Researcher: The target is the site-specific tyrosine recombinase XerC from Streptomyces, possibly just one domain of it: MTIEPVTEPGSWGALRVPRARVVPLSAPPASYTAAVERYLTGAGIAKSSARIYRISLTTWGWMLAGEPAPTGPARRGAKPPVFPVPAIDDPALPEVLAELAAARADETDADTVNRELSIARKAIGWWQRQGWIVGDPTIGIERRPAPPDRTKALAEKGCR

The starting minibinder is: MSSLEEFKEFMKEELKEFEEDMEEMLEEYKKTGNPEVKELIKLNAKDFIKFMKESWEEFKKENQ

Co-folded model of the target and the binder:
């Protein structure tokens, strides 16, 4: 009968008590992907925006696992990396993410990476408020000024 | 079905998904005027253009 660390009796009803009265904290979601879905639902991300948020946060999930995100067709059907939410607080991650974000900025453009960073920081802030993580692994990433728009040259070719 | 035809079908399905996404985002922007949604529309378009380019390059590599 022992199934989870949190008992069922009235836990959610007790959420009316002040923050200082501890409702037993739920364990973090089992995986990063589950935490992303909890954010998209719990923070009220508009349905129309949820898809691009999920794409961006999945990219961050690969980088948090220490790998660059898959590209092109490999993006379809690729399972996101599975890791526990507390691993986001690994003190090694800020340097790893800074290196991977820099590489990504070289591959795409600074405006894209800055916007993906904004999305990541919103999710991280929301997870911090849930008590699931303490730190922010993106702290070592600086927003970059927009370079000459190399995407415009490519978009001119693709958008005609 | 040839490999080019398979590639075209793959991209057609992806384009349809992208168009549906963009219609939903444009409707949200029209409804709310929220500048963040406008920025997300730009991000979605850039992501899709990059995805199309990467998909085409991969196809060319595998069929040379």
């Amino acid at each position: 009968m022992t199934i989870e660390p949190v008992t069922e009796p009235g836990s959610w009803g007790a959420l009316r008590v002040p923050r200082a009265r501890v409702v037993p904290l739920s364990a973090p979601p089992a995986s990063y992907t589950a935490a992303v879905e909890r954010y998209l639902t719990g923070a009220g991300i508009a349905k129309s925006s949820a898809r691009i948020y999920r794409i961006s946060l999945t990219t961050w999930g690969w980088m948090l696992a220490g790998e660059p995100a898959p590209t092109g067709p490999a993006r379809r059907g690729a399972k996101p990396p599975v890791f526990p939410v507390p691993a986001i607080d690994d003190p090694a991650l800020p340097e790893v993410l800074a290196e991977l974000a820099a590489a990504r900025a070289d591959e795409t453009d600074a405006d894209t990476v800055n916007r993906e960073l904004s999305i990541a920081r919103k999710a991280i802030g929301w997870w911090q408020r849930q008590g699931w993580i303490v730190g922010d692994p993106t702290i070592g990433i600086e927003r970059r000024p927009a370079p000459p728009d190399r995407t415009k040259a490519l978009a001119e070719k693709g958008c005609r | 079905m040839s490999s080019l035809e398979e590639f075209k079908e793959f991209m057609k399905e992806e384009l349809k998904e992208f168009e549906e996404d963009m219609e939903e985002m444009l409707e949200e922007y029209k409804k709310t005027g929220n500048p963040e949604v406008k920025e997300l529309i730009k991000l979605n378009a850039k992501d899709f253009i990059k995805f199309m380019k990467e998909s085409w390059e991969e196809f060319k590599k595998e069929n040379q």

Modeller: Every structure and binding effect we discuss is a computed prediction rather than a measurement.

Researcher: How does the binder fare with alanine in place of Glu28, glutamate in place of Lys53 and arginine in place of Glu54?

Modeller: That mutant is strongly disfavored by the calculation and has no reliable bound pose. In the parent, Glu54 rests against target Thr71 and hydrogen-bonds to the backbone of target Gly72, while Glu28 only grazes the target and Lys53 makes no lasting contact. Position 54 is the likeliest culprit, but the three effects cannot be separated.

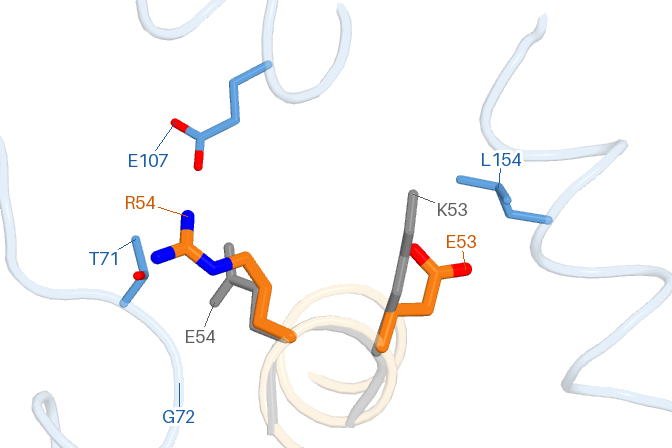
Arginine in place of Glu54 and glutamate in place of Lys53, overlaid on the parent's pose, with old side chains gray, new ones orange and target Thr71, Gly72, Glu107 and Leu154 blue. Each close-up shows one of several predicted models, with close polar atoms joined by dashes; a bond that most other predictions lack is treated as absent in the text.

Researcher: What about serine in place of Asp21, on the first helix?

Modeller: It is predicted to improve binding, and this mutant becomes the parent. Serine gives up aspartate's salt bridge to target Arg51 but still lies against it. Binder Asn44 gains a hydrogen bond to that arginine, and binder Asp47 meets target Ile52. A small neutral residue may let this patch settle more comfortably.

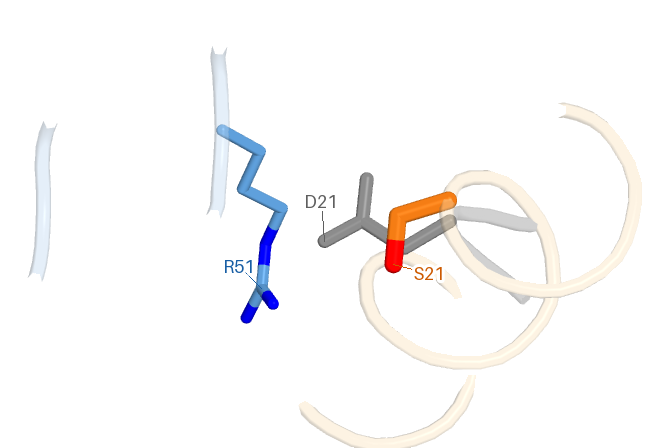
Serine in place of Asp21, beside target Arg51.

Researcher: And serine in place of Glu28, glutamine in place of Asp47 and tyrosine in place of Ser55?

Modeller: Together they are predicted to impair binding severely, leaving the binder's placement uncertain. Glutamine cannot reproduce Asp47's salt bridge to target Arg75, and tyrosine may be too large where Ser55 sits against target Pro73. Either could contribute, as could the loss of Glu28.

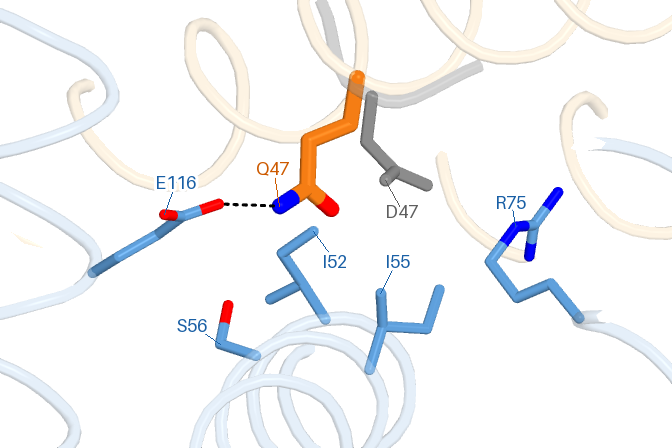
Glutamine in place of Asp47, with target Ile52, Ile55, Ser56, Arg75 and Glu116.

Researcher: What comes of methionine in place of Phe10, isoleucine in place of Leu26 and phenylalanine in place of Leu43?

Modeller: The mutant is superior by the score, so all three changes carry forward. On the second helix, Leu43 touches target Ile52, Thr112 and Arg115; phenylalanine keeps these and also reaches Ser56, Glu116 and Ile119, although binder Leu40 loses contact with target Ile52. Met10 inherits the packing against target Pro73 and Arg76, and position 26 has no stable partner before or after. Fuller packing by the ring is a plausible reason, though that change is not isolated.

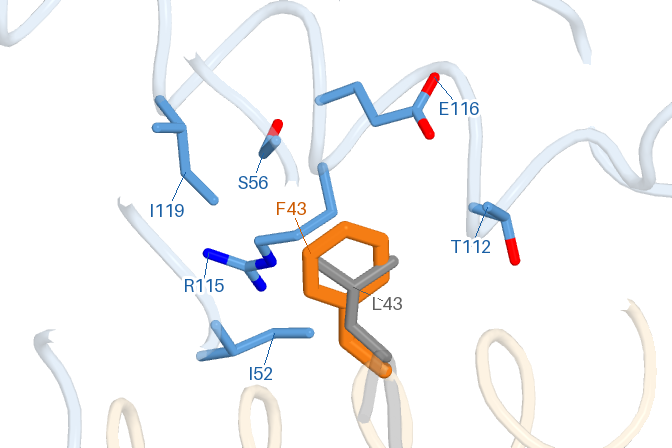
Phenylalanine in place of Leu43, among target Ile52, Ser56, Thr112, Arg115, Glu116 and Ile119.

Researcher: How about isoleucine in place of Glu54?

Modeller: That is predicted to be highly deleterious, and the parent stays. Isoleucine touches target Gly72 but loses the hydrogen bond to its backbone and the packing against target Thr71. Binder Glu36 also loses a salt bridge to target Arg115, and new packing elsewhere does not compensate. This target loop seems to need a side chain that can accept a hydrogen bond.

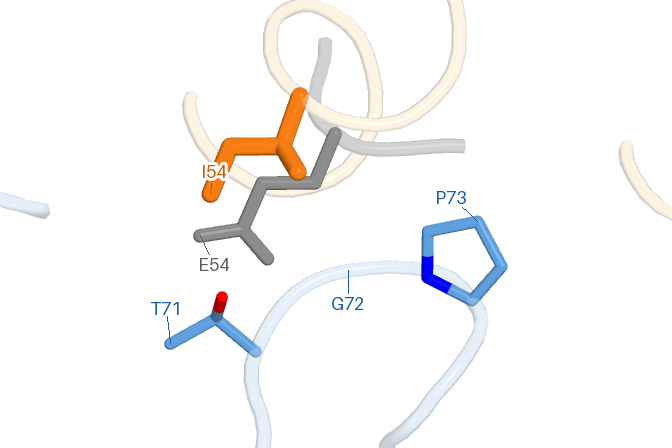
Isoleucine in place of Glu54, by target Thr71, Gly72 and Pro73.

Researcher: What does isoleucine in place of Glu17 do?

Modeller: The calculation favors it, making this the new parent. Both side chains only brush target Arg51 from the first helix, so direct contacts do not explain the gain. Elsewhere, binder Ser21, Met25 and Glu39 gain packing against target Arg51, Ile52 and Arg115, respectively. Binder Phe43 loses target Ser56 and Ile119, and binder Asp47 loses target Ile52. The benefit may come from a small shift in fit.

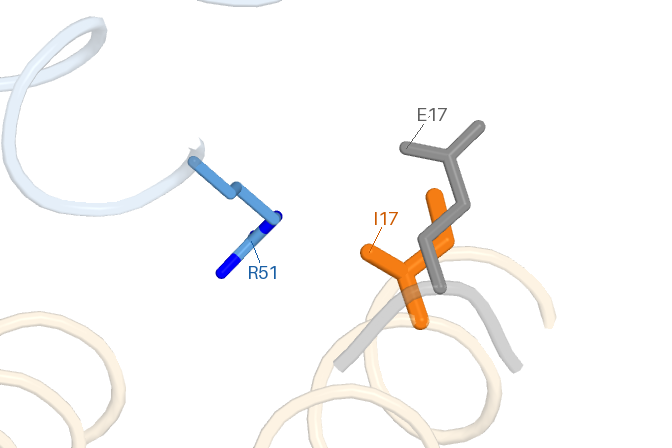
Isoleucine in place of Glu17, near target Arg51.

Researcher: And aspartate in place of Glu13?

Modeller: The change is predicted to be neutral and is not kept. The shorter acid preserves the salt bridge from the first helix to target Arg76, suggesting some latitude in length as long as the charge remains.

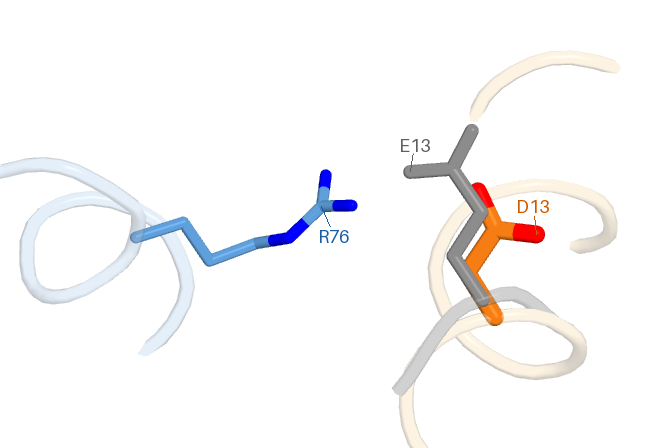
Aspartate in place of Glu13, with target Arg76.

Researcher: What happens with tyrosine in place of Glu28?

Modeller: It is far inferior by the score, and no convincing complex emerges. Glu28 only skims target Ala46 and Ser48, so its contacts hardly account for this. The ring may crowd that edge, or the charge may matter, since the mutants containing alanine or serine here also fare badly, albeit alongside other changes.

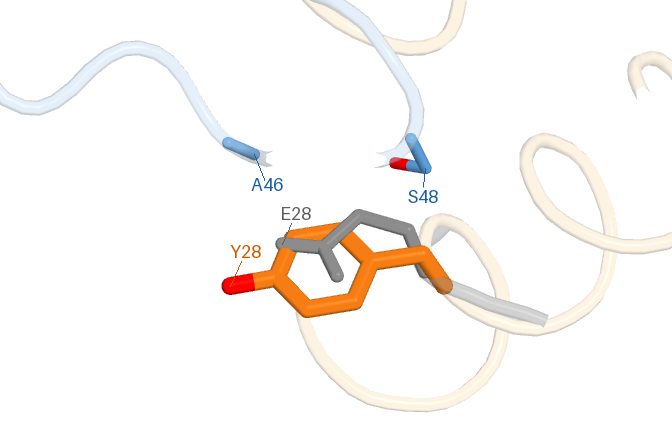
Tyrosine in place of Glu28, overlaid on the parent's pose near target Ala46 and Ser48.

Researcher: Take methionine in place of Glu13, serine in place of Glu14 and arginine in place of Lys46. What then?

Modeller: The calculation strongly disfavors the combination and cannot place it reliably. Both parent glutamates form salt bridges to target Arg76, and neither replacement carries a charge. That seems more disruptive than exchanging Lys46, the partner of target Asp111, for another positive residue.

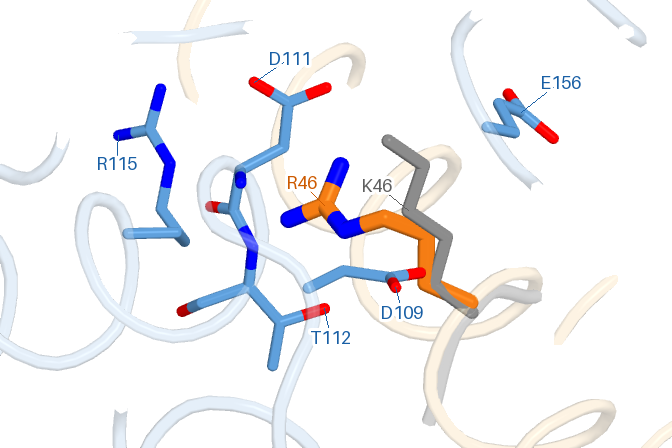
Arginine in place of Lys46, superimposed on the parent's pose with target Asp109, Asp111, Thr112 and Arg115.

Researcher: How does isoleucine in place of Leu40 compare?

Modeller: It is about level with the parent by the score, so leucine stays. Either isomer lies against target Tyr53 and Arg115, apparently supplying similar hydrophobic packing. Other contacts trade off: binder Glu39 gains a salt bridge to target Arg115, for example, while binder Asn44 loses its hydrogen bond to target Arg51.

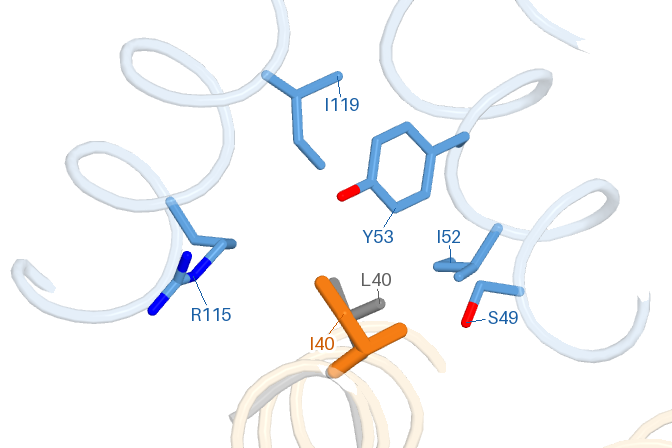
Isoleucine in place of Leu40, among target Ser49, Ile52, Tyr53, Arg115 and Ile119.

Researcher: And glycine in place of Asn44, on the second helix?

Modeller: The predicted effect is neutral, and the parent is retained. Glycine loses the hydrogen bond to target Arg51 and scarcely reaches target Ile52, but binder Leu40 now contacts that isoleucine. This may compensate, and the asparagine's hydrogen bond appears dispensable.

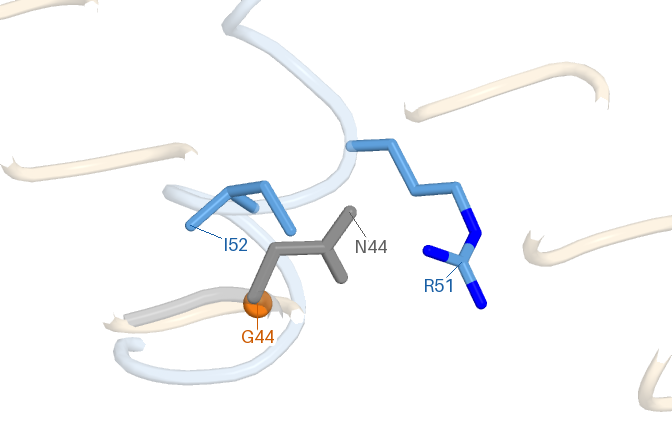
Glycine in place of Asn44, beside target Arg51 and Ile52.

Researcher: What about tyrosine in place of Glu13?

Modeller: This is predicted to impair binding greatly, with no dependable pose. A bulky neutral ring replaces the acid that pairs with target Arg76. Because aspartate is tolerated here, I infer that the negative charge matters, though size could contribute too.

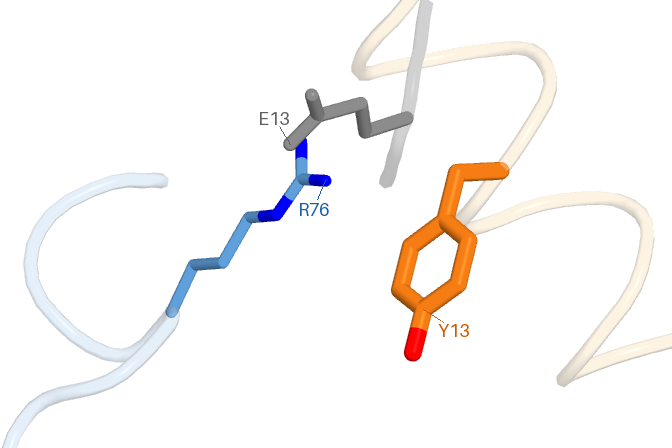
Tyrosine in place of Glu13, with target Arg76.

Researcher: What is the result for glutamine in place of Glu13, lysine in place of Glu14 and arginine in place of Glu54?

Modeller: The mutant is far inferior by the score, and its bound arrangement is unresolved. Target Arg76 loses both acidic partners and would face a lysine that probably repels it. Arginine at binder position 54 also cannot accept the backbone hydrogen bond from target Gly72. Each change's share is unknown.

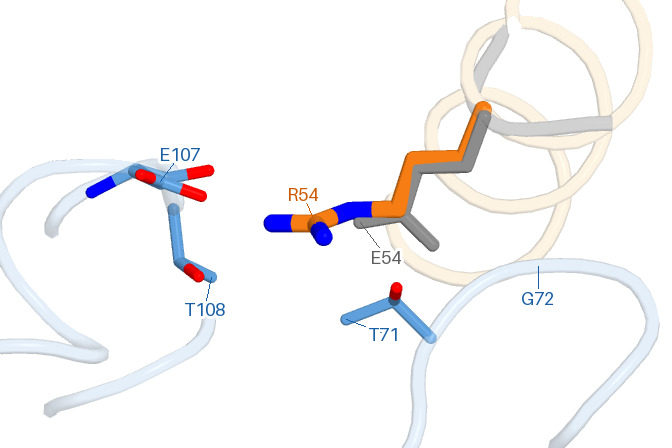
Arginine in place of Glu54, overlaid on the parent's pose with target Thr71, Gly72, Glu107 and Thr108.

Researcher: And methionine in place of Glu36, tyrosine in place of Phe43 and glutamate in place of Asp47?

Modeller: These second-helix changes are predicted to be very deleterious together, yielding no trustworthy complex. Methionine cannot supply Glu36's hydrogen bond to target Tyr53 or its salt bridge to target Lys122. Tyrosine adds a hydroxyl to a well-surrounded ring, and glutamate lengthens the acid paired with target Arg75. Any of these might upset the fit.

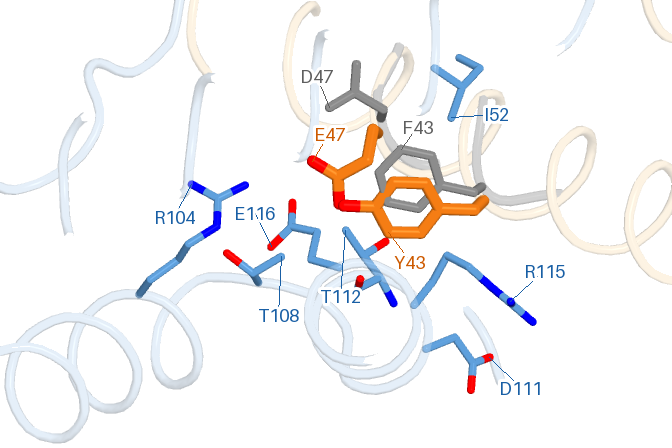
Tyrosine in place of Phe43 and glutamate in place of Asp47, set on the parent's pose near target Ile52, Thr112, Arg115 and Glu116.

Researcher: How does tryptophan in place of Leu40 fare?

Modeller: It is heavily disfavored by the calculation, which finds no clear way to seat the binder. Leucine and isoleucine both fit against target Tyr53 and Arg115, so the much larger indole probably exceeds the available room.

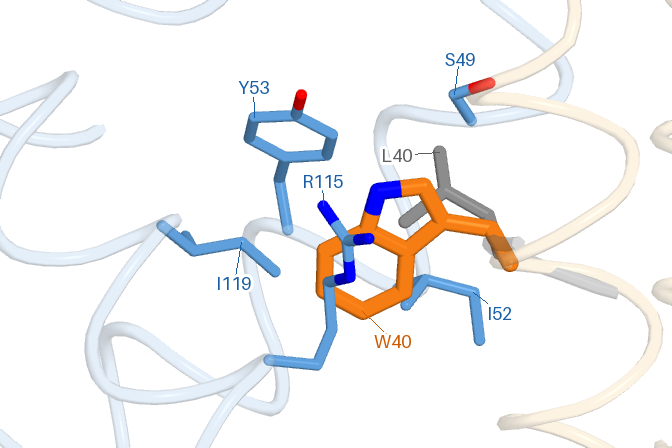
Tryptophan in place of Leu40, superimposed on the parent's pose among target Ile52, Tyr53, Arg115 and Ile119.

Researcher: What about aspartate in place of Ser21, restoring the starting residue?

Modeller: The reversal is predicted to impair binding, so serine stays. In this parent, Ser21 hydrogen-bonds to target Arg51. Aspartate forms a salt bridge instead, and binder Asn44 loses its own bond to that arginine. Since glycine at position 44 is tolerated, that loss alone is an unlikely explanation. Serine may simply fit better, or cost less to remove from water.

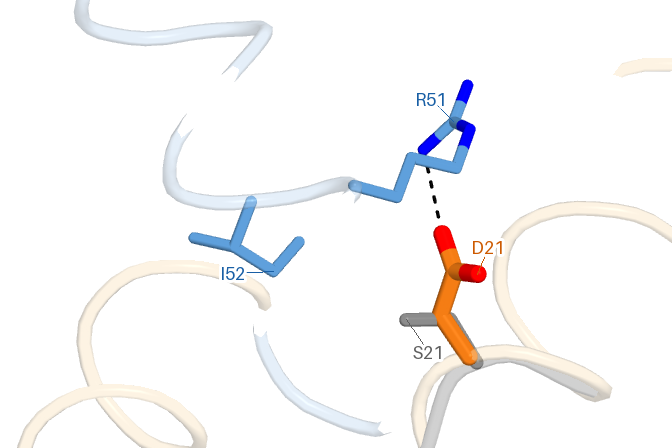
Aspartate in place of Ser21, by target Arg51 and Ile52.

Researcher: And aspartate in place of Glu39?

Modeller: The calculation neither favors nor disfavors it, and it is not adopted. Packing against target Arg115 gives way to a salt bridge. Binder Phe43 regains target Ser56 and Ile119, while target Ile52 exchanges contact with binder Met25 for binder Asp47. These rearrangements appear to balance out.

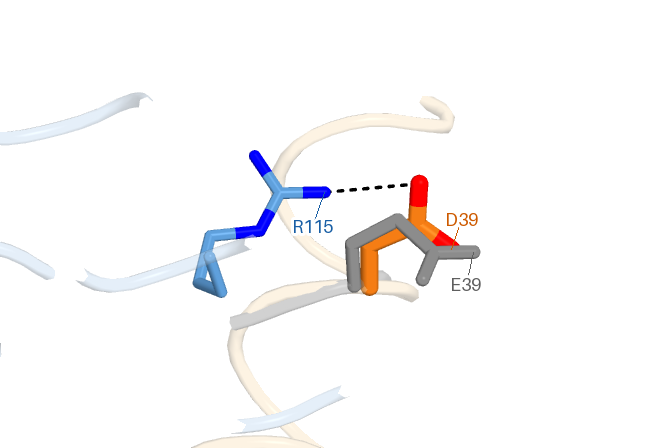
Aspartate in place of Glu39, with target Arg115.

Researcher: What does arginine in place of Lys46 do alone?

Modeller: It is predicted to be neutral, so lysine remains. Arginine rests against target Asp111 without lysine's salt bridge, suggesting that the bridge is not essential. This also points toward the loss of Glu13 and Glu14 as the trouble in the earlier mutant containing this change.

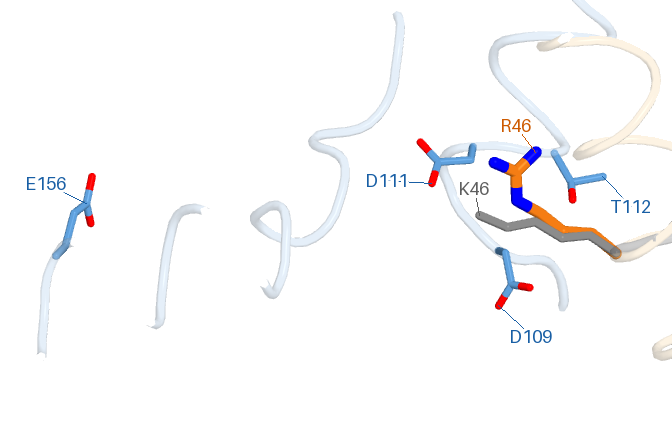
Arginine in place of Lys46, near target Asp109, Asp111, Thr112 and Glu156.

Researcher: How about tyrosine in place of Met25, glutamate in place of Lys46 and glutamate in place of Asp47?

Modeller: That set is predicted to impair binding sharply, and no credible pose results. Tyrosine may crowd target Ser48 and Ile52, where the flexible methionine fits. Position 46 would present a like charge to target Asp111, and the longer acid at position 47 may pair poorly with target Arg75. No single change can be blamed.

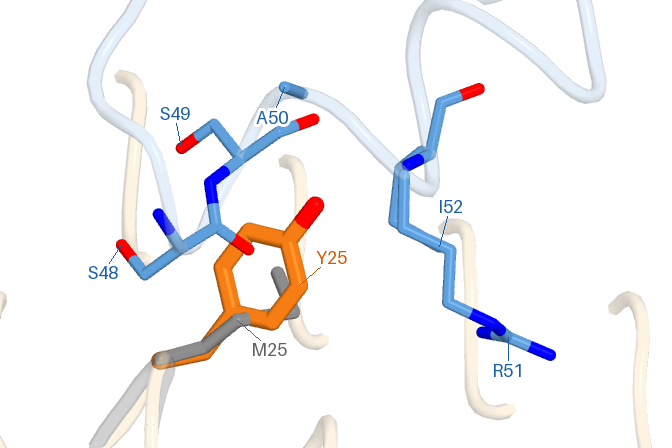
Tyrosine in place of Met25, overlaid on the parent's pose beside target Ser48 through Ile52.

Researcher: Which design is best overall?

Modeller: The current parent, which is far superior to the start by the score and has a confidently predicted interface. It carries methionine in place of Phe10, isoleucine in place of Glu17, serine in place of Asp21, isoleucine in place of Leu26 and phenylalanine in place of Leu43.

Its sequence is: MSSLEEFKEMMKEELKIFEESMEEMIEEYKKTGNPEVKELIKFNAKDFIKFMKESWEEFKKENQ

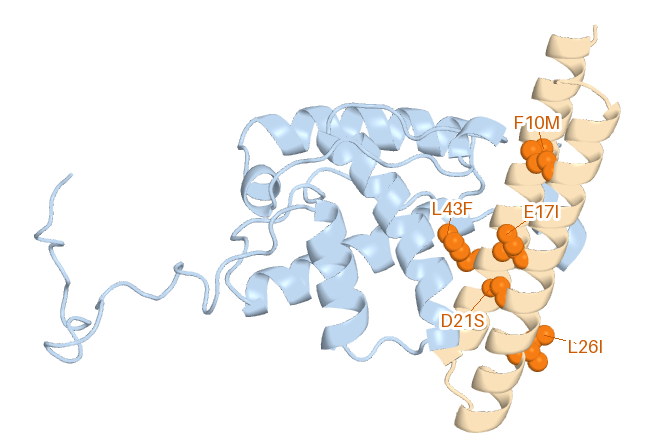
The whole final complex, with the target pale blue, the binder pale orange and side chains that differ from the start as orange spheres.

Researcher: What does this target want from a binder?

Modeller: The predictions favor hydrophobic packing flanked by well-placed acids. Binder Met25, Leu40 and Phe43 cover the surface around target Ile52, Tyr53 and Arg115. Position 40 suits a medium aliphatic side chain, while phenylalanine at 43 and methionine at 10 are supported only as part of a combination.

Among the binder's acids, single changes best support glutamate or aspartate at 13, facing target Arg76, and glutamate at 54, facing the backbone of target Gly72. Binder Glu14, Glu36 and Asp47 pair with target Arg76, Lys122 and Arg75 and look worth keeping, though none is changed alone. Acids are not favored everywhere: near target Arg51, the calculation prefers serine at 21 and isoleucine at 17. Binder positions 39, 44 and 46 allow some variation.

The predictions argue against large aromatic residues at binder positions 13, 28 and 40, against a hydrophobic residue at 54, and against stripping or reversing the negative charge around target Arg76.